# Nanobody variants against a Campylobacterales DUF2249 protein

The target is a DUF2249 domain-containing protein from Campylobacterales.

Target sequence: MGATSPSTCRKDENTLKDIEILKLDVRGLNHPEPLERSVQLMKQLHDTNCMHLHIHRYPQPLLMIAKRHGFRFEALENSKGEWHILFTKNQNLDLKAILQELGDV

Starting nanobody, numbered sequentially along the chain: QVQLVESGGGVVQPGRSLRLSCAASGFISSNSYMGWYRQAPGKQRELVASISLSNGRTNYADSVKGRFTISRDNSKNTMYLQMNSLKPEDTAVYYCATFTILGSGYRFIMHWGQGTQVTVSS

Backbone model:
Amino acid sequence: MGATSPSTCRKDENTLKDIEILKLDVRGLNHPEPLERSVQLMKQLHDTNCMHLHIHRYPQPLLMIAKRHGFRFEALENSKGEWHILFTKNQNLDLKAILQELGDV
Amino acid sequence: QVQLVESGGGVVQPGRSLRLSCAASGFISSNSYMGWYRQAPGKQRELVASISLSNGRTNYADSVKGRFTISRDNSKNTMYLQMNSLKPEDTAVYYCATFTILGSGYRFIMHWGQGTQVTVSS
């Protein structure tokens, strides 16, 4: 594709990105289950999905692991004191918007 | 099918304003968000602003709060980004996008426009 003239090859105007949310609810599970299950599911993440974690406590160790391995994440505490966290490798996701839709209480 | 066409980009001096438009055609459900993203050379694409089509809630990146305003004209199916007090750091390709929620809310579809260049330089 030439960079100096109008391209005859346009971006696909109907490029669809189907984004799947992989749910993981670890409420009520004891250490190390929440961490182990979360890390295992994160290995399946790529640019067309993300993980929605529902957990009782802010998972500081997991978030440090995610940050170290290049994951994006956002967290939202609901009115019950529970945490909803999205993890993704995709740089284009509006994680705050997704959390607002998934974690609405 | 949704199609998104951006317009309004250009070259302006620092401190000036631009208004970007995103004309949308096709069906966009009310449980969607529309937004503006930007990507500067050598940087990752970032969300600049978004607006919920169901309740009008807006979100802004910290770097543009107070300077940029996202809005929508439902009668024309068009979204706008008013960019005031432009800085050289705002130079980027700006993309219009939609975020459409499917079914139970555990699937989302994104549509992207082709982008419009904004250059802020003296």

All structures and effects described here are a model's predictions, unverified by experiment.

## 1. Tyr33His + Arg57Ser + Tyr106Ile

Following Tyr33His + Arg57Ser + Tyr106Ile, the nanobody is predicted to bind about as strongly as before. In CDR1, His33 rests against target Glu101 without the tyrosine's hydrogen bond, while in CDR2, Ser57 lets go of target Gln100. In CDR3, Ile106 gives up the ring's contacts with target Ile21, Lys23, His52 and Leu102 but keeps the backbone hydrogen bond to Ile21. New packing elsewhere, including binder Ile101 against target Leu102, may compensate. The starting design remains the parent sequence.

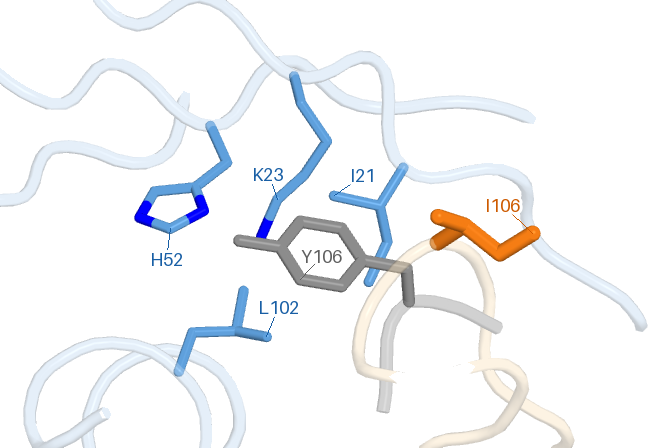
Tyr106Ile, with the old side chain in gray, the new one in orange, and target Ile21, Lys23, His52 and Leu102 in blue. Throughout, dashed lines are the polar contacts of just the one model drawn; the discussion ignores those that don't recur across predictions.

## 2. Met110Trp + His111Leu

I'd call Met110Trp + His111Leu a predicted loser for binding. In the parent's CDR3, Met110 makes a backbone hydrogen bond with target Lys17, and His111 lies against target Leu16. The model cannot place the variant reliably. A bulky tryptophan may disturb the backbone pairing, though either edit could be responsible.

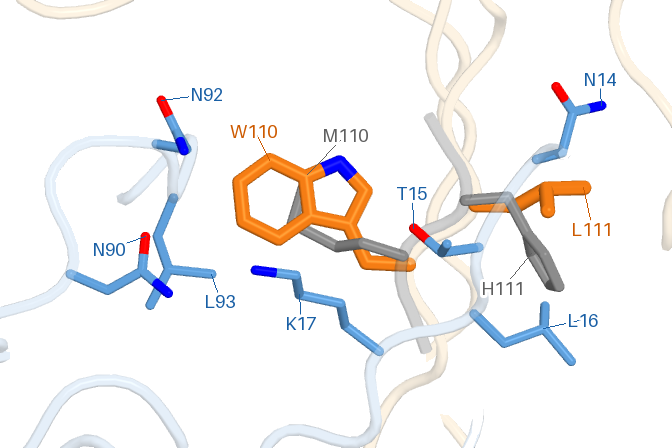
Met110Trp + His111Leu, with target residues including Leu16, Lys17 and Leu93.

## 3. Ser50Lys

For Ser50Lys, the model expects binding to fall. Ser50 in CDR2 hydrogen-bonds to target Asp94, and with lysine there, no convincing complex emerges. A positive charge looks attractive beside an aspartate, but the long side chain probably does not fit where a small hydroxyl already reaches its partner.

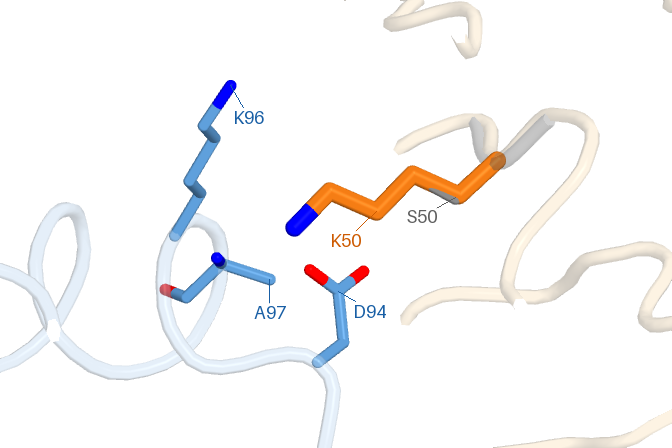
Ser50Lys laid onto the parent's pose, with target Asp94, Lys96 and Ala97.

## 4. Phe99Ile

Phe99Ile seems to hurt predicted binding. The ring of Phe99 in CDR3 presses against target Asp94 and Ile98, whereas the variant has no dependable placement. Isoleucine is also hydrophobic, so the loss suggests that this site needs the reach or flat shape of the ring.

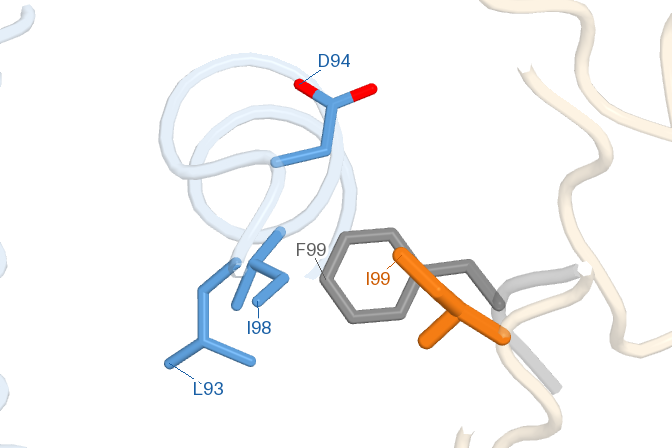
Phe99Ile, with target Leu93, Asp94 and Ile98.

## 5. Asn59Tyr + Arg107Ser

If Asn59Tyr + Arg107Ser is engineered into the nanobody, the target is expected to find it a looser partner. Asn59 in CDR2 only grazes target Gln100, while Arg107 in CDR3 forms a salt bridge with target Asp18. Removing that charge pair is a plausible cost, as is crowding by the tyrosine, but the modelled complex is too uncertain to tell.

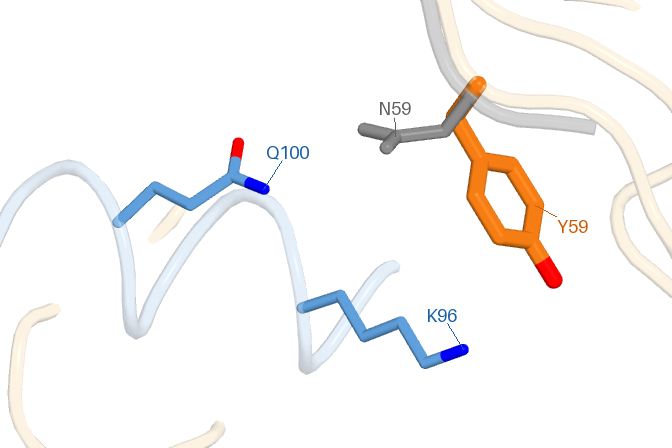
Asn59Tyr laid onto the parent's pose, with target Lys96 and Gln100.

## 6. Ser50Arg

Following Ser50Arg, the nanobody is predicted to bind more weakly. The hydroxyl that bonds to target Asp94 is gone, and the model settles on no clear binding mode. Together with the lysine result, this suggests that a complementary charge cannot make up for excess length at position 50.

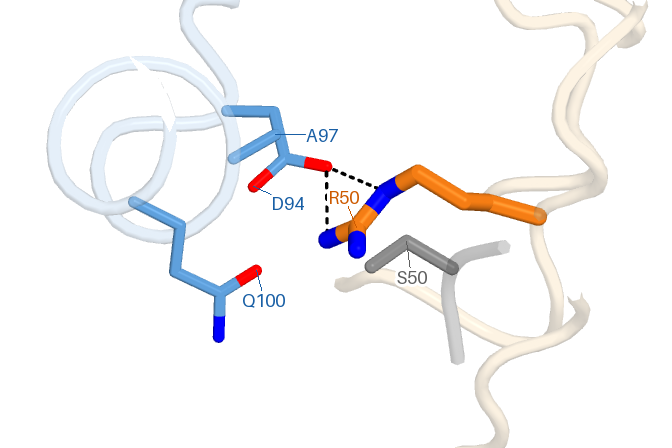
Ser50Arg, with target Asp94, Ala97 and Gln100.

## 7. Tyr106Thr + Phe108His

I'd count Tyr106Thr + Phe108His as a loss for predicted binding. Both parent residues pair their backbones with a target strand, and Phe108 also nestles among target Ile19, Ile21 and Ile98. The variant cannot be positioned with confidence. Polar histidine may suit those isoleucines poorly, although this variant does not separate the edits.

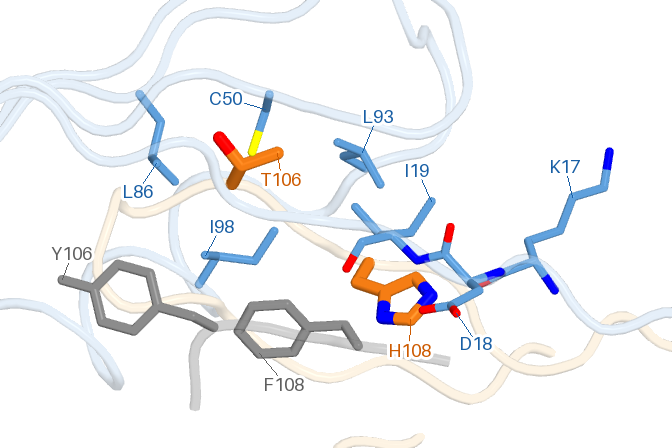
Tyr106Thr + Phe108His laid onto the parent's pose, with target residues including Ile19, Leu93 and Ile98.

## 8. Tyr33Arg + Tyr106Ile

For Tyr33Arg + Tyr106Ile, the model expects binding to drop, and it offers no trustworthy pose. Tyr33 normally lies against target Ala97 and hydrogen-bonds to target Glu101. Since Ile106 is tolerated in variant 1, suspicion falls on Arg33, whose flexible chain may cover the target helix less well than a ring.

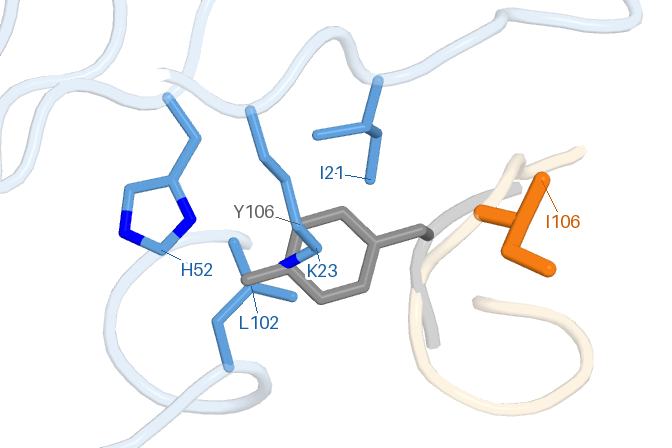
Tyr106Ile, with target Ile21, Lys23, His52 and Leu102.

## 9. Phe108Leu

Phe108Leu seems to help binding in the model. Leucine keeps the backbone hydrogen bond to target Ile19 and the packing against Ile19 and Ile98, though it no longer reaches Ile21. Meanwhile, binder Ile101 gains contact with target Ile98 and Leu102. A smaller hydrophobic side chain may let CDR3 settle closer to the helix. The edit joins the parent sequence.

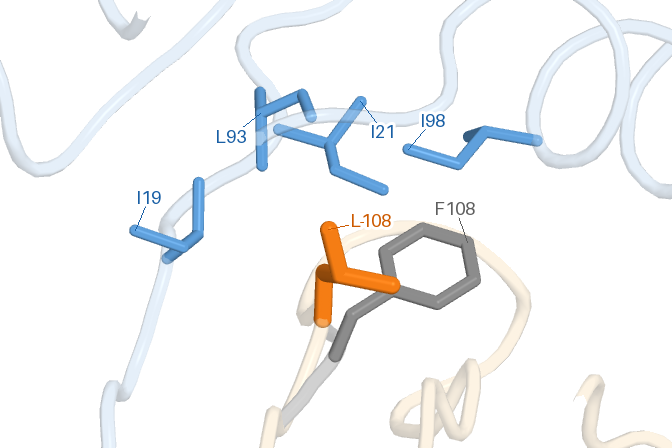
Phe108Leu, with target Ile19, Ile21, Leu93 and Ile98.

## 10. Arg57Asn + Gly105Gln + Leu108Val

With Arg57Asn + Gly105Gln + Leu108Val built in, the nanobody is predicted to be an essentially unchanged partner. Asn57 only brushes target Gln100, and Gln105 in CDR3 loses the glycine's backbone hydrogen bond to target Lys23. Val108 retains the leucine's contacts, and both it and binder Tyr106 pick up target Ile21. Gains and losses may cancel, and the parent sequence stays as it is.

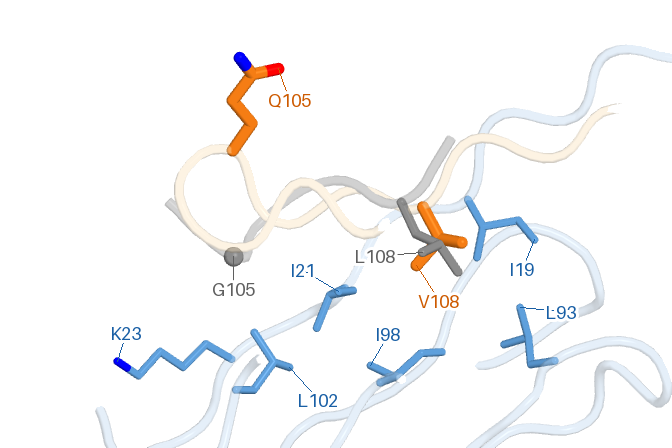
Gly105Gln + Leu108Val, with target residues including Ile19, Ile21, Lys23 and Ile98.

## 11. Arg57Lys + Tyr106Arg + Ile109Phe

Following Arg57Lys + Tyr106Arg + Ile109Phe, predicted binding is far weaker. In the parent, Arg57 touches target Gln100, Tyr106 touches target Lys23, and Ile109 in CDR3 lies across target Leu16 and Asp18. Arg106 might be repelled by that lysine, or Phe109 might crowd the strand, but without a credible pose the cause remains open.

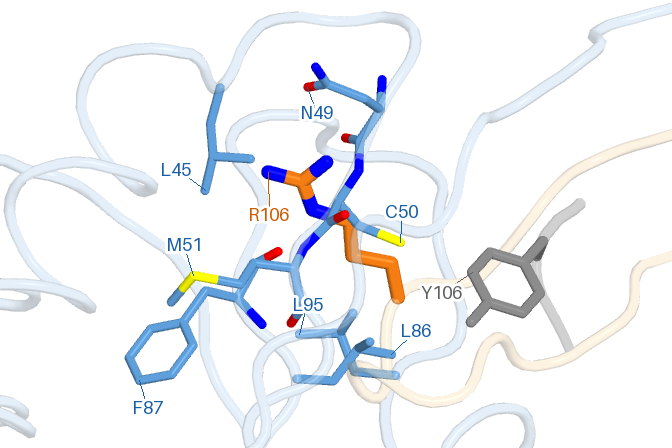
Tyr106Arg laid onto the parent's pose, with target residues including Cys50, Met51 and Leu86.

## 12. Ser54Arg + Tyr106Thr

I'd call Ser54Arg + Tyr106Thr a predicted winner for binding. Ser54 in CDR2 scarcely reaches target Glu101, whereas arginine forms salt bridges with target Glu101 and Asp104. Thr106 preserves the backbone bond to target Ile21 and the packing against target Lys23. The new charge pairing is the likelier source of the gain, though neither edit is tested alone. Both enter the parent sequence.

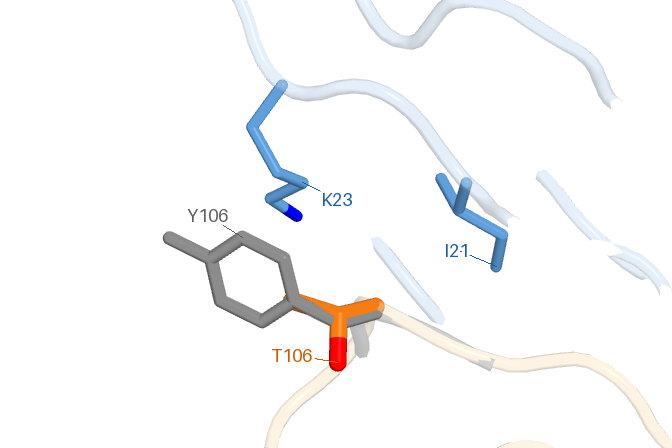
Tyr106Thr, with target Ile21 and Lys23.

## 13. Met110Asp

For Met110Asp, the model expects binding to fall sharply. Met110 pairs its backbone with target Lys17 and rests against both that residue and target Leu93. The variant adopts a different pose, in which Asp110 forms a salt bridge with target Lys23. A charge is probably unwelcome in the methionine's largely nonpolar setting, and a new salt bridge need not repay the loss of the original arrangement.

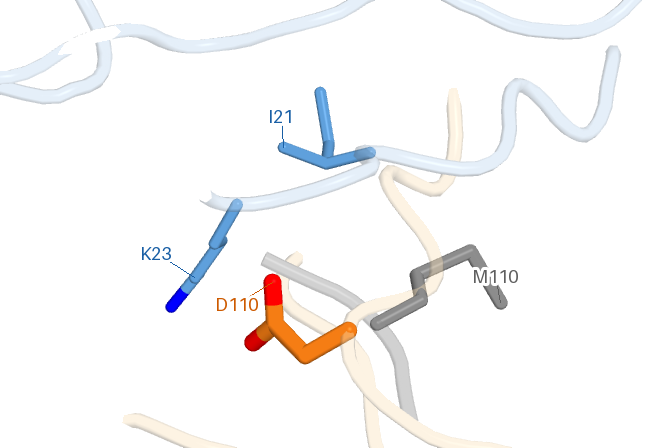
Met110Asp, with the parent laid onto the new pose beside target Ile21 and Lys23.

## 14. Ser104Tyr + Ile109Leu

Ser104Tyr + Ile109Leu appears to harm modelled binding. In CDR3, Tyr104 loses the serine's faint contact with target Lys23. Leu109 still touches target Asp18, but the pose shifts and its backbone now bonds to target Ile19 and Ile21, the usual partners of binder positions 108 and 106. Framework Trp112 also loses its packing against target Asn92. This suggests that the strand pairing slips into a less favorable alignment.

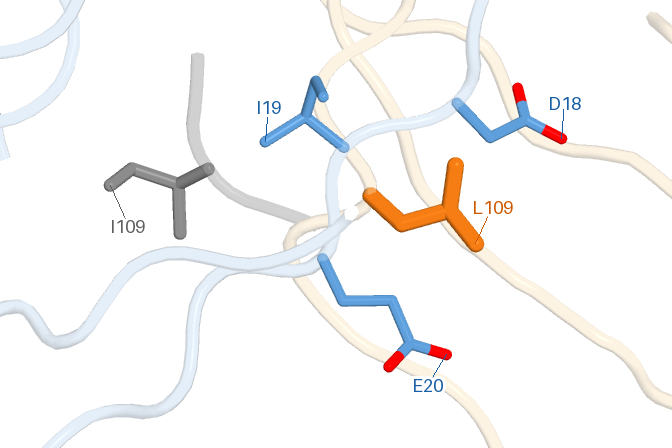
Ile109Leu, with the parent laid onto the new pose beside target Asp18, Ile19 and Glu20.

## 15. Ser32Ala + Ser104Thr + His111Tyr

If Ser32Ala + Ser104Thr + His111Tyr is introduced, the target is expected to find the nanobody a tighter partner. Position 32 in CDR1 makes no lasting contact either way, position 104 still just skims target Lys23, and Tyr111 takes over the packing against target Leu16. Binder Met110 loses its packing against target Lys17. The larger ring may cover Leu16 better, but the contacts do not clearly explain the gain. All three edits pass into the parent sequence.

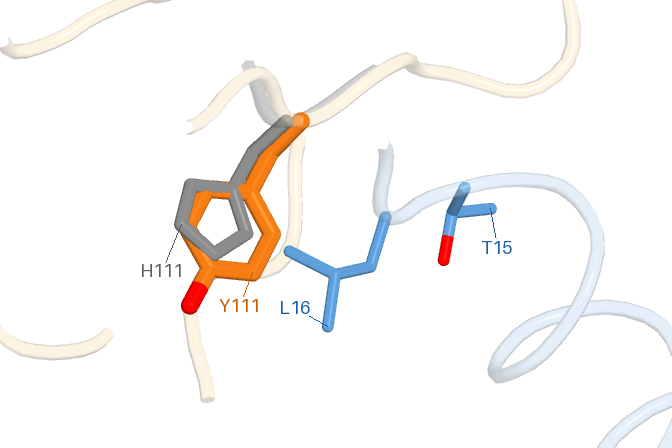
His111Tyr, with target Thr15 and Leu16.

## 16. Tyr33Met + Arg107Ser + Ile109Asn

Following Tyr33Met + Arg107Ser + Ile109Asn, the nanobody is predicted to bind more weakly. Met33 lies along the helix but lacks the hydrogen bond that Tyr33 now makes to target Gln100. Ser107 forfeits the salt bridge to target Asp18, and Asn109 contacts target Leu16 instead of Asp18. Binder Trp112 also loses a backbone bond to target Thr15. These losses apparently outweigh gains such as a hydrogen bond from binder Ser52 to target Glu101.

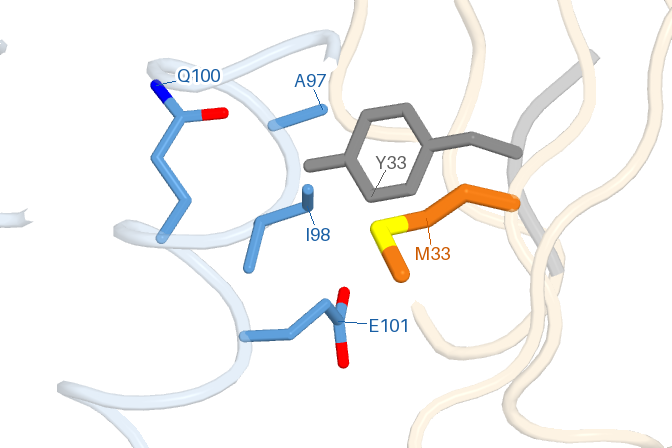
Tyr33Met, with target Ala97, Ile98, Gln100 and Glu101.

## 17. Ser50Asn + Arg54Glu + Phe99Trp

I'd rate Ser50Asn + Arg54Glu + Phe99Trp a loser for computed binding. Asn50 keeps the hydrogen bond to target Asp94, and Trp99 extends its packing from target Ala97 and Ile98 to Glu101. However, Glu54 replaces the salt bridge to target Glu101 with a close approach of like charges. That repulsion is the most plausible cause, though binder Tyr33 also loses its bond to target Gln100.

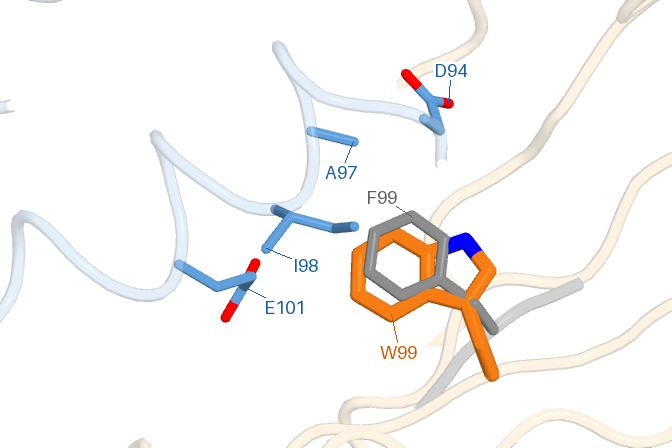
Phe99Trp, with target Asp94, Ala97, Ile98 and Glu101.

## 18. Tyr33His + Ile109Lys

For Tyr33His + Ile109Lys, the model expects binding to hold. His33 stays against target Ala97 and Glu101, with its hydrogen bond going to Glu101 instead of Gln100, so one polar ring seems able to replace another. Lys109 gives up the isoleucine's packing against target Asp18 and only grazes it, forming no salt bridge. Neither edit is carried forward.

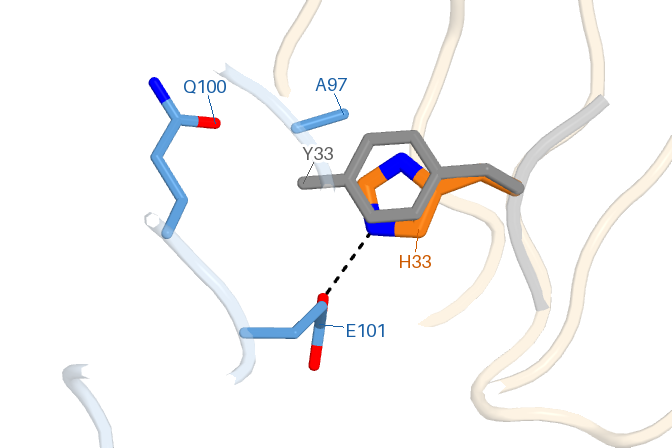
Tyr33His, with target Ala97, Gln100 and Glu101.

## The best design

The best design carries Ser32Ala + Ser54Arg + Ser104Thr + Tyr106Thr + Phe108Leu + His111Tyr. It ranks far above the start in the predictions, and its interface is modelled with moderate confidence.

Final sequence: QVQLVESGGGVVQPGRSLRLSCAASGFISSNAYMGWYRQAPGKQRELVASISLRNGRTNYADSVKGRFTISRDNSKNTMYLQMNSLKPEDTAVYYCATFTILGTGTRLIMYWGQGTQVTVSS

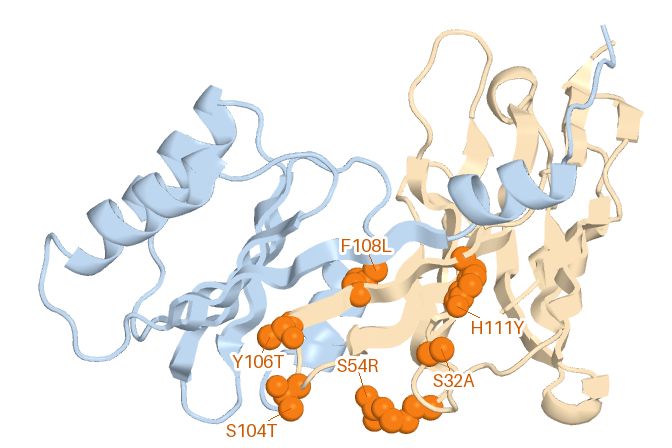
The final complex, with the target in pale blue, the binder in pale orange and the side chains that differ from the start as orange spheres.

## What this target wants from a binder

The predictions favor a CDR3 that runs alongside the target's strand, with binder positions 106, 108, 110 and framework 112 bonding backbone to backbone with target Ile21, Ile19, Lys17 and Thr15. Along this stretch, threonine suffices at 106, leucine is preferred to phenylalanine at 108, and methionine is much preferred to aspartate at 110. The best design also pairs Arg107 with target Asp18 and rests Tyr111 against target Leu16.

Against the target's helix and the loop before it, the model favors hydrophobic packing from binder Phe99 and Ile101, a hydrogen-bonding ring at 33, a small polar residue at 50 for target Asp94, and arginine at 54 facing target Glu101.

The clearest things to avoid are long positive side chains at 50, isoleucine at 99 and a negative charge at 110. Combined edits also argue, less directly, against glutamate at 54, histidine at 108, removal of Arg107 and changes that pull the strand pairing out of alignment.